Target, the HPr domain-containing protein from Metabacillus: MRVKDIKITQNLSVTKLIELTEVANKFESEIHIVGKHYKVDAKSLMGLLATIRNEEVTILTKGEDEEEAIKEFIKLLI

Starting nanobody, numbered sequentially along the chain: QVQLQESGGGLVMTGGSLRLSCAVSGRTSSILIVAWFRQAPGKEREFVSGMVMKRGFTYSADSVKDRFTISRDKTKNTVYLQMNSLKPEDTAVYYCAAILKDLPPNGPLEGLFPYWGQGTQVTVSS

Predicted starting complex, target first:
């Protein structure tokens, strides 16, 4: 499992969140975003739309490609 | 400036099927997401199923993902909700809704959808 704390600096528009889920779904690994009051599956567009905020978050990846997943996914948020 | 109109609701027995339609008109090429919501008496409105219109990707609530399928007919600007294996707890008013503006989400999921249809009643009897 890989863990990285970041501050989201990208504009979290609907199109951006669609892009996040599309990229997340390319990886075998589970990908979760943990904010102050939520943990959301990055592969779930409706989950992201309902919960994600422009704040400090923790990114979690777990799986065979977890190293590449965390690196590529974080690029979309910073 | 889109208009949404649901149809296809009605009374059905447990285990039965219904297909709901959401006719979309106006600036349909600008739509990012169309989704179905439902509201049972005394309950909050909840997400059922949605579609990213450009790419056709779909997302459904866990409670319905094995029974309900969202689809579309590109030539008719119509989005469908196929509901199979219906249960009494599926009784609700069903709404279609749309997002057109590419703005950051802020607040509950249903609050992100500025365009709503009038709703269609689905009643599932024992």
């Amino acid at each position: 499992m890989r863990v990285k704390d970041i501050k989201i600096t990208q504009n979290l528009s609907v199109t951006k969140l669609i892009e996040l889920t599309e990229v997340a779904n390319k990886f075998e690994s589970e990908i979760h975003i943990v904010g102050k009051h939520y943990k959301v599956d990055a592969k779930s567009l409706m989950g992201l739309l309902a919960t994600i905020r422009n704040e400090e978050v923790t990114i979690l990846t777990k799986g065979e490609d977890e190293e590449e997943a965390i690196k590529e996914f974080i690029k979309l948020l910073i | 400036q889109v208009q949404l109109q649901e149809s296809g609701g009605g009374l059905v027995m447990t285990g039965g099927s219904l297909r709901l339609s959401c006719a979309v008109s106006g600036r349909t090429s600008s739509i990012l997401i169309v989704a179905w919501f439902r509201q049972a008496p005394g309950k909050e409105r909840e997400f059922v199923s949605g579609m990213v219109m450009k790419r056709g990707f779909t997302y459904s609530a866990d409670s319905v993902k094995d029974r309900f399928t969202i689809s579309r007919d590109k030539t008719k600007n119509t989005v469908y909700l196929q509901m199979n294996s219906l249960k009494p707890e599926d009784t609700a008013v069903y709404y279609c809704a749309a997002i057109l503006k590419d703005l950051p989400p802020n607040g509950p999921l249903e609050g992100l959808f500025p365009y709503w249809g009038q709703g269609t009643q689905v009643t599932v009897s024992s």

All structures and binding effects described here are computed, not measured.

## Trial 1: Positions 103 and 105

Would you keep the Leu103Ala, Pro105Ala variant or drop it?

Prediction: Either way; binding barely shifts, so the starting design remains the template, the best so far. In CDR3, Ala103 retains leucine's backbone hydrogen bond to target Val14. Ala105 keeps proline's contact with target Leu17 and loses Leu49, but touches Ser13, and its newly available backbone NH bonds to Leu12. Binder Ile99 also reaches Val14. Gains and losses may cancel.

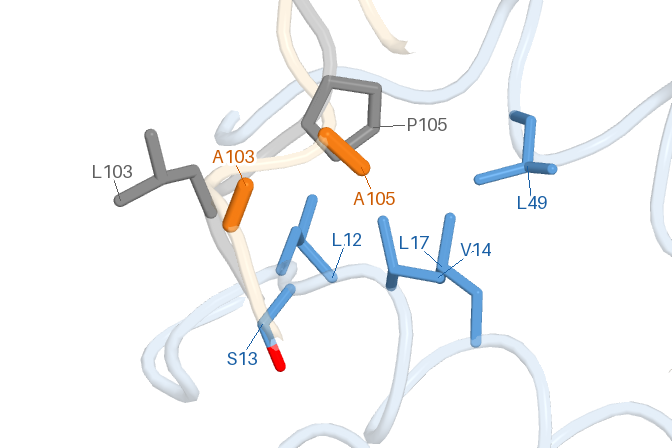
Leu103Ala and Pro105Ala near target Leu12, Val14, Leu17 and Leu49, with old side chains gray, new ones orange and target residues blue. Throughout, dashed lines are the polar contacts of just the one model drawn; a bond that most other predictions lack is treated as absent in the text.

## Trial 2: Position 102

Asp102Tyr: keep or toss, binding-wise?

Prediction: Toss; binding worsens sharply, and no reliable pose emerges. CDR3's Asp102 hydrogen-bonds to target Ser13, Thr15 and the backbone of Val14 and Thr15. A compact carboxylate suits these clustered donors, which a bulky ring probably cannot satisfy.

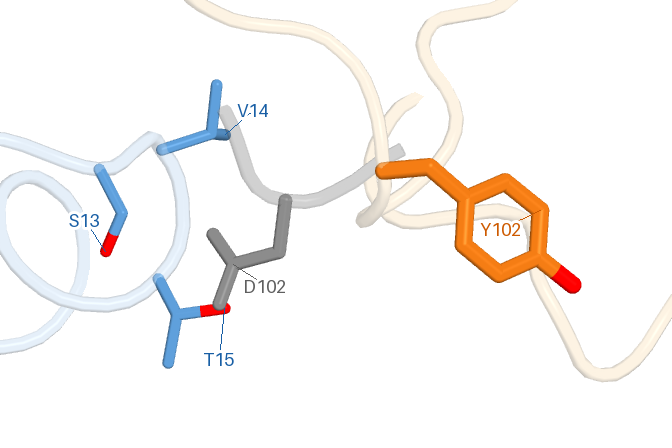
Asp102Tyr beside target Ser13, Val14 and Thr15.

## Trial 3: Position 59

Does binding get worse or better with Tyr59Arg?

Prediction: Much worse, most likely. Tyr59 in CDR2 rests against target Leu45, whereas the arginine variant cannot be placed with confidence. A flexible, charged side chain seems a poor cover for this nonpolar spot.

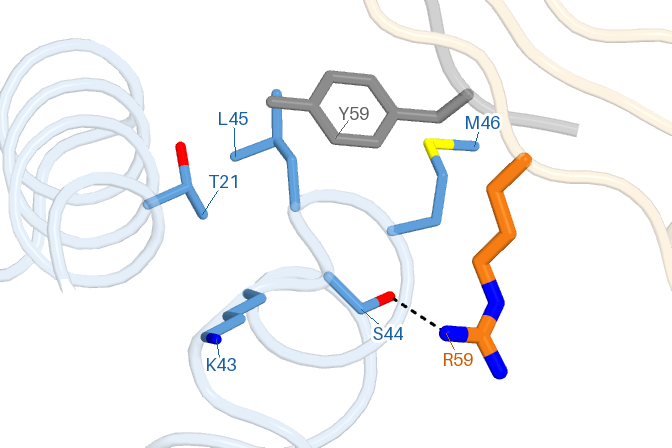
Tyr59Arg near target Thr21, Lys43, Leu45 and Met46.

## Trial 4: Position 32

Is Leu32Phe worth pursuing?

Prediction: No, it binds far worse. CDR1's Leu32 lies against target Val14, and phenylalanine leaves the pose uncertain. Both side chains are hydrophobic, so the ring's size or shape is the likely problem.

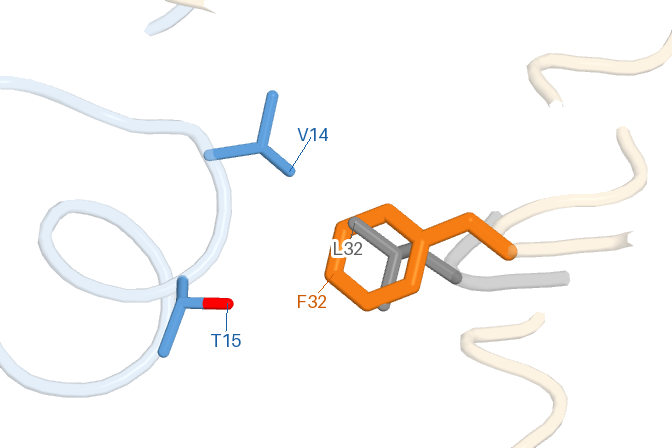
Leu32Phe beside target Val14 and Thr15.

## Trial 5: Position 105

Would Pro105Val hurt how this binder sticks to the target?

Prediction: No, likely no real effect. Valine preserves proline's packing on target Leu17 and Leu49, adds contact with Leu12, Ser13 and Val14, and forms a backbone hydrogen bond to Leu12. Binder Tyr59 gains target Ser44, while binder Leu32 loses Val14. The extra contacts bring no net benefit, and the template stands.

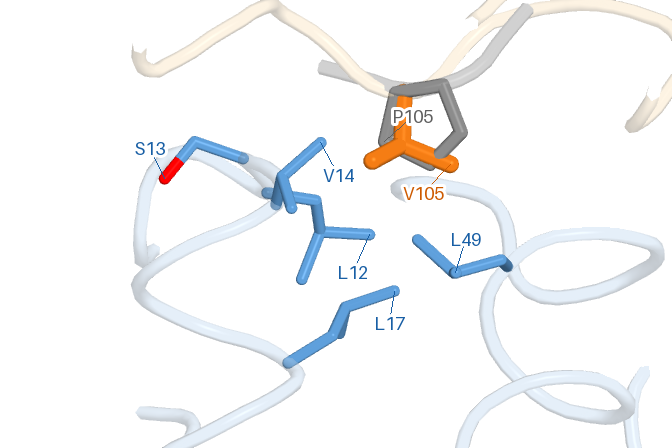
Pro105Val among target Leu12, Ser13, Val14, Leu17 and Leu49.

## Trial 6: Positions 52 and 109

Where does the Val52Phe, Leu109Met variant land relative to the template?

Prediction: Far below it, with no dependable pose. In the template, CDR2's Val52 contacts target Ile18, and CDR3's Leu109 contacts target Met46 and Leu49. The larger ring might crowd its site, or flexible methionine might fit less snugly; the paired mutations cannot be judged separately.

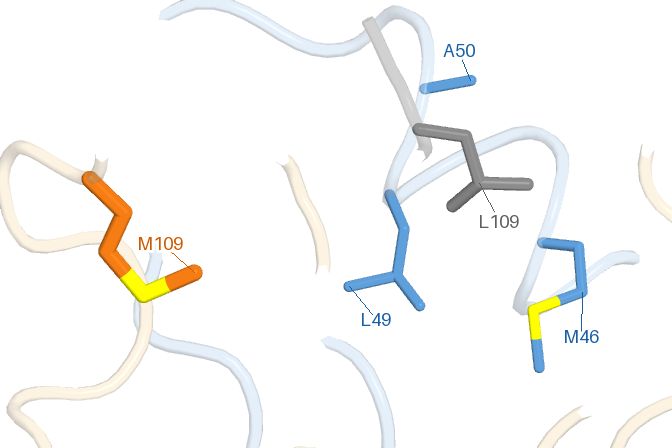
Leu109Met, laid onto the earlier design's pose, near target Met46, Leu49 and Ala50.

## Trial 7: Position 59

Would you keep Tyr59Lys or drop it?

Prediction: Drop it; binding suffers badly. Like arginine, lysine removes the ring that covers target Leu45 and yields no convincing complex. This suggests that the position needs the ring's packing, tolerates positive charge poorly, or both.

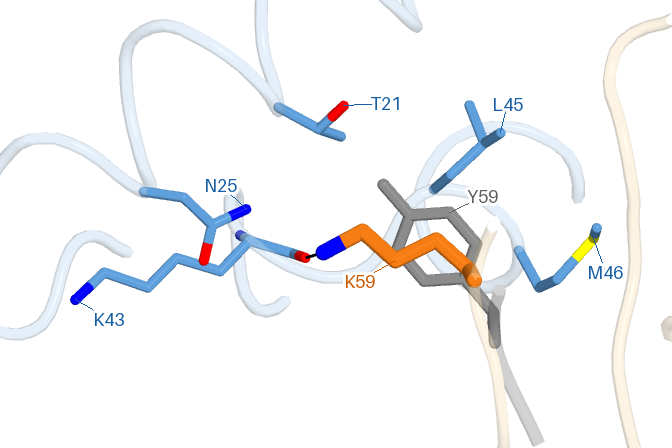
Tyr59Lys near target Thr21, Asn25, Lys43 and Leu45.

## Trial 8: Position 104

Pro104Glu: keep or toss?

Prediction: Either; binding is essentially unaffected, and the template keeps proline. CDR3's Pro104 only grazes target Asn11, Leu12 and Ser13. Glutamate presses against Asn11 and Leu12 and hydrogen-bonds to Asn54 and the Leu12 backbone. These bonds may merely replace bonds to water.

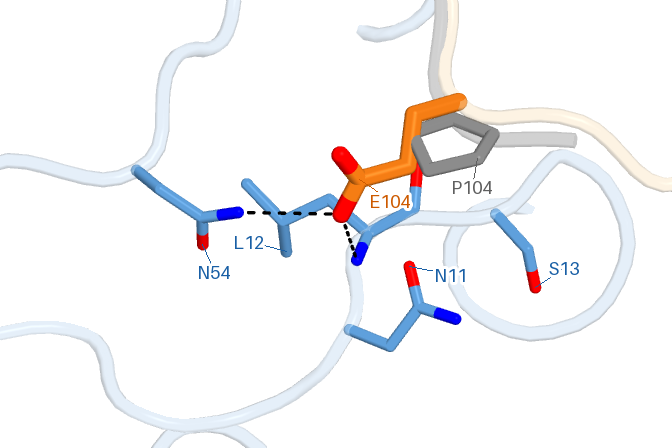
Pro104Glu beside target Asn11, Leu12, Ser13 and Asn54.

## Trial 9: Position 109

Can you tell whether binding gets worse or better with Leu109Lys?

Prediction: Far worse, most likely, and the pose is unresolved. Binder Leu109 sits against target Met46 and Leu49. Lysine would bring a charge onto this oily patch, probably paying to shed water without finding a partner.

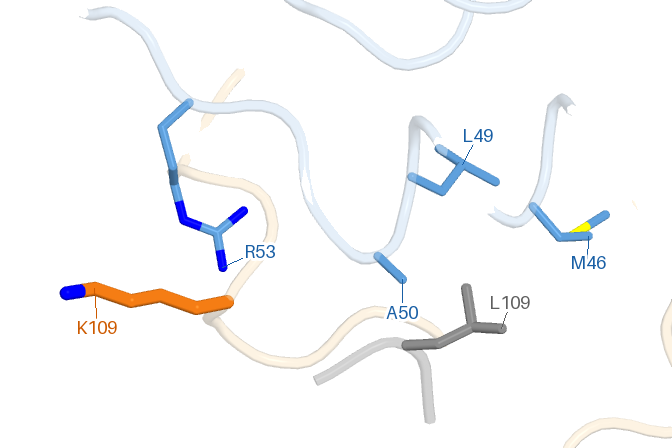
Leu109Lys, laid onto the earlier design's pose, near target Met46, Leu49 and Arg53.

## Trial 10: Position 102

Is Asp102Phe worth pursuing?

Prediction: No, it binds much worse, without a trustworthy pose. Phenylalanine's side chain cannot reproduce aspartate's hydrogen bonds to target Ser13, Val14 and Thr15. Together with the tyrosine result, this points to a need for a small hydrogen-bond acceptor.

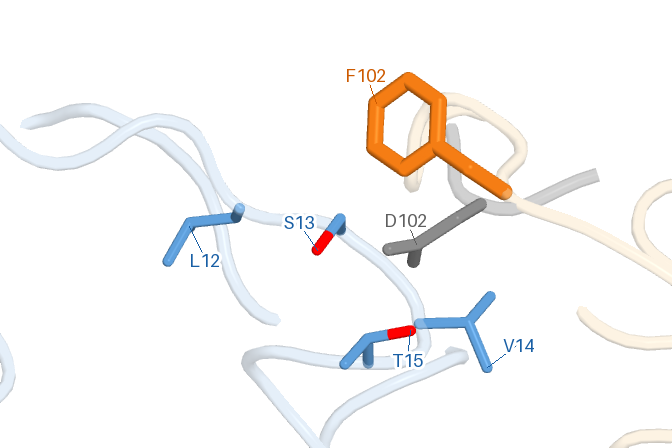
Asp102Phe near target Leu12, Ser13, Val14 and Thr15.

## Trial 11: Position 55

Would Arg55Ser hurt binding?

Prediction: No, it should help, and this variant becomes the template. CDR2's Arg55 forms a salt bridge with target Glu22; serine hydrogen-bonds to it instead. The contacts alone do not explain the gain, though a short side chain may cost less to hold in place.

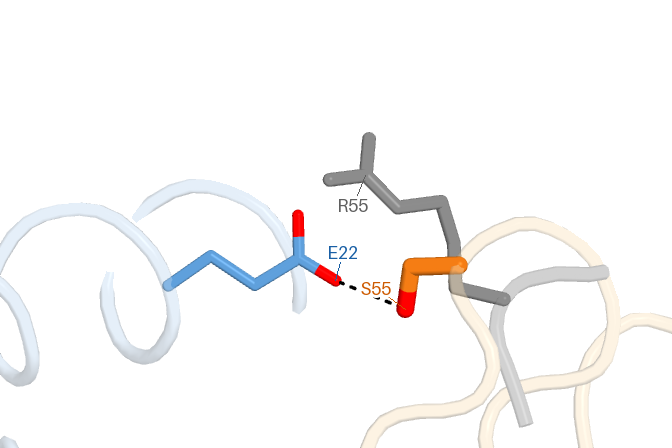
Arg55Ser beside target Glu22.

## Trial 12: Position 57

Where does Phe57Met land relative to the template?

Prediction: Above it, so Met57 joins Ser55 in the template. Phe57 in CDR2 leans on target Glu22, while methionine reaches both Glu22 and Asn25. Its flexible chain may follow this polar helix surface better than a rigid ring.

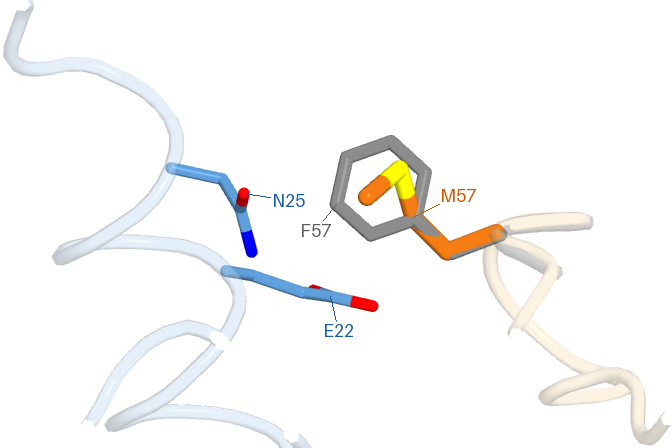
Phe57Met beside target Glu22 and Asn25.

## Trial 13: Positions 103 and 107

Would you keep the Leu103Met, Gly107Arg variant or drop it?

Prediction: Drop it; binding suffers. Met103 preserves the backbone bond to target Val14. CDR3's Gly107 only skims target Ala50; arginine packs there but approaches the similarly charged target Arg53. Binder Pro105 gains contact with Leu12, and binder Asp102 now packs on Ser13 but loses its hydrogen bonds to Ser13 and Val14. Repulsion and lost bonds could both contribute, though neither mutation is isolated.

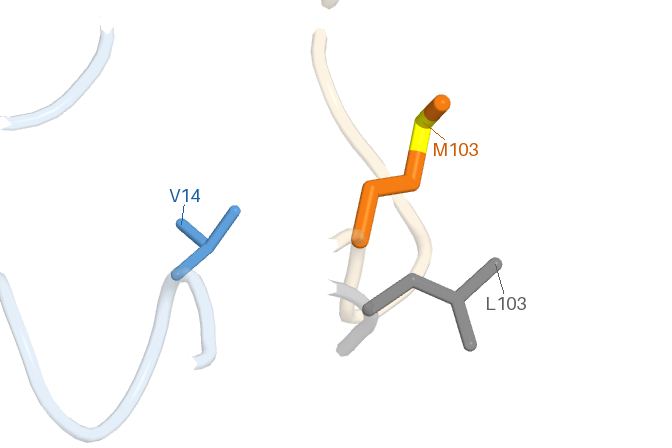
Leu103Met beside target Val14.

## Trial 14: Positions 105 and 107

Pro105Ala with Gly107Leu: keep or toss?

Prediction: Toss; binding worsens. Ala105 gains the backbone bond to target Leu12 and holds Leu17, but gives up Leu49. Leu107 merely brushes Leu49, where glycine brushed Ala50, so it seems to offer little compensation. Either mutation could be responsible.

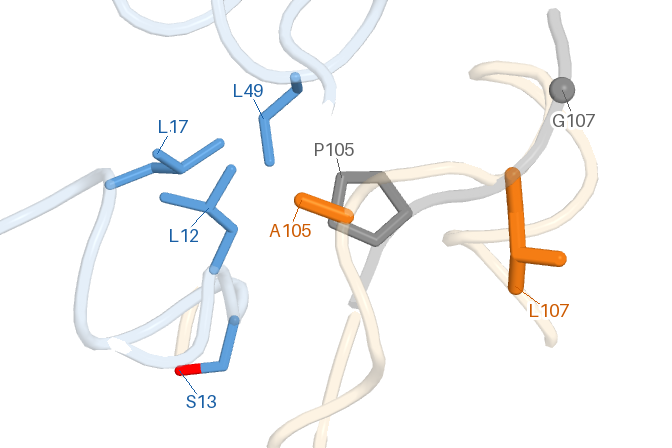
Pro105Ala and Gly107Leu near target Leu12, Ser13, Leu17 and Leu49.

## Trial 15: Position 105

Does binding get worse or better with Pro105Ala alone?

Prediction: Worse, most likely. Alanine again bonds to target Leu12 and touches Leu17 without reaching Leu49, and binder Leu32 slips off target Val14. Valine reached Leu49 and broke even, suggesting that this contact matters. Alanine was tolerated in trial 1, but alongside Leu103Ala and on an earlier template.

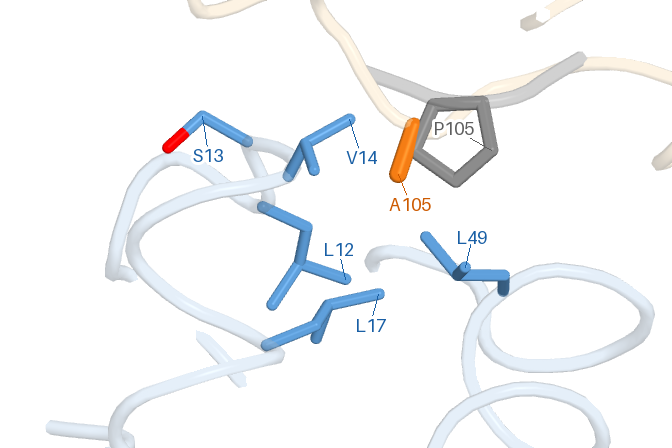
Pro105Ala near target Leu12, Val14, Leu17 and Leu49.

## Trial 16: Positions 103 and 114

Is the Leu103Ala, Pro114Ala variant worth pursuing?

Prediction: Yes, it binds better and becomes the template. Residue 103 loses its backbone bond to target Val14 and only grazes Ser13 and Val14. CDR3's residue 114 has no lasting target contact before or after. Binder Ile99 gains Val14, as in trial 1, so the loop may settle differently, but neither mutation can take sole credit.

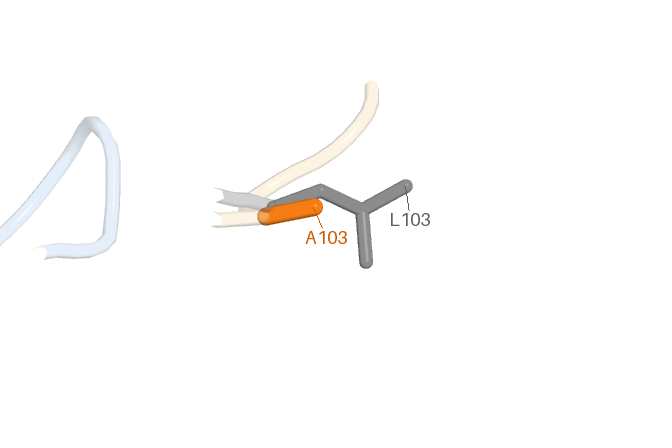
Leu103Ala, with no target residue close enough to be drawn.

## What the target wants

The best design carries Arg55Ser, Phe57Met, Leu103Ala and Pro114Ala, and is predicted to bind far better than the start, with a confidently modelled interface.

Its sequence: QVQLQESGGGLVMTGGSLRLSCAVSGRTSSILIVAWFRQAPGKEREFVSGMVMKSGMTYSADSVKDRFTISRDKTKNTVYLQMNSLKPEDTAVYYCAAILKDAPPNGPLEGLFAYWGQGTQVTVSS

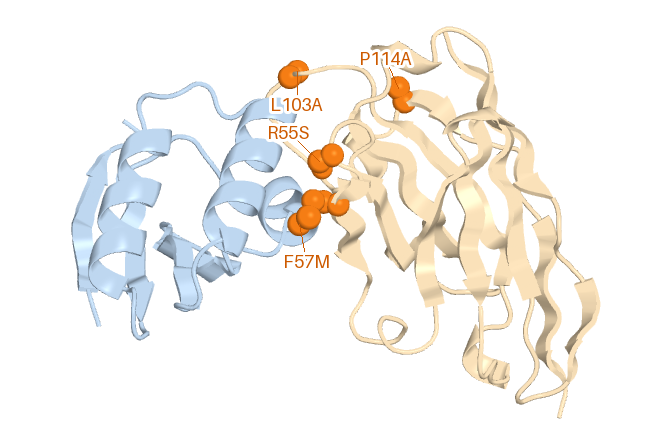
The whole final complex, with the target pale blue, the binder pale orange and side chains that differ from the start as orange spheres.

The predictions favor nonpolar cover for the target's hydrophobic helix surfaces. Binder Leu32 and Ile99 meet Val14, Ile33 and Val52 meet Ile18, and framework Phe47 and Leu109 meet Met46. Binder Pro105, Leu109 and Leu112 gather on Leu49, with proline or valine preferred to alanine at 105.

They also favor binder Asp102 for bonding to target Ser13 through Thr15, and Tyr59, which covers target Leu45 and bonds to Thr21 in the best design. Beside target Glu22, small polar Ser55 and flexible Met57 are preferred.

They disfavor aromatic rings at binder positions 32 and 102 and positive charges at 59 and 109. Enlarging Val52 or Gly107 is suspect, though tested only in combination. Extra contacts at 104 and 105 do not by themselves improve predicted binding.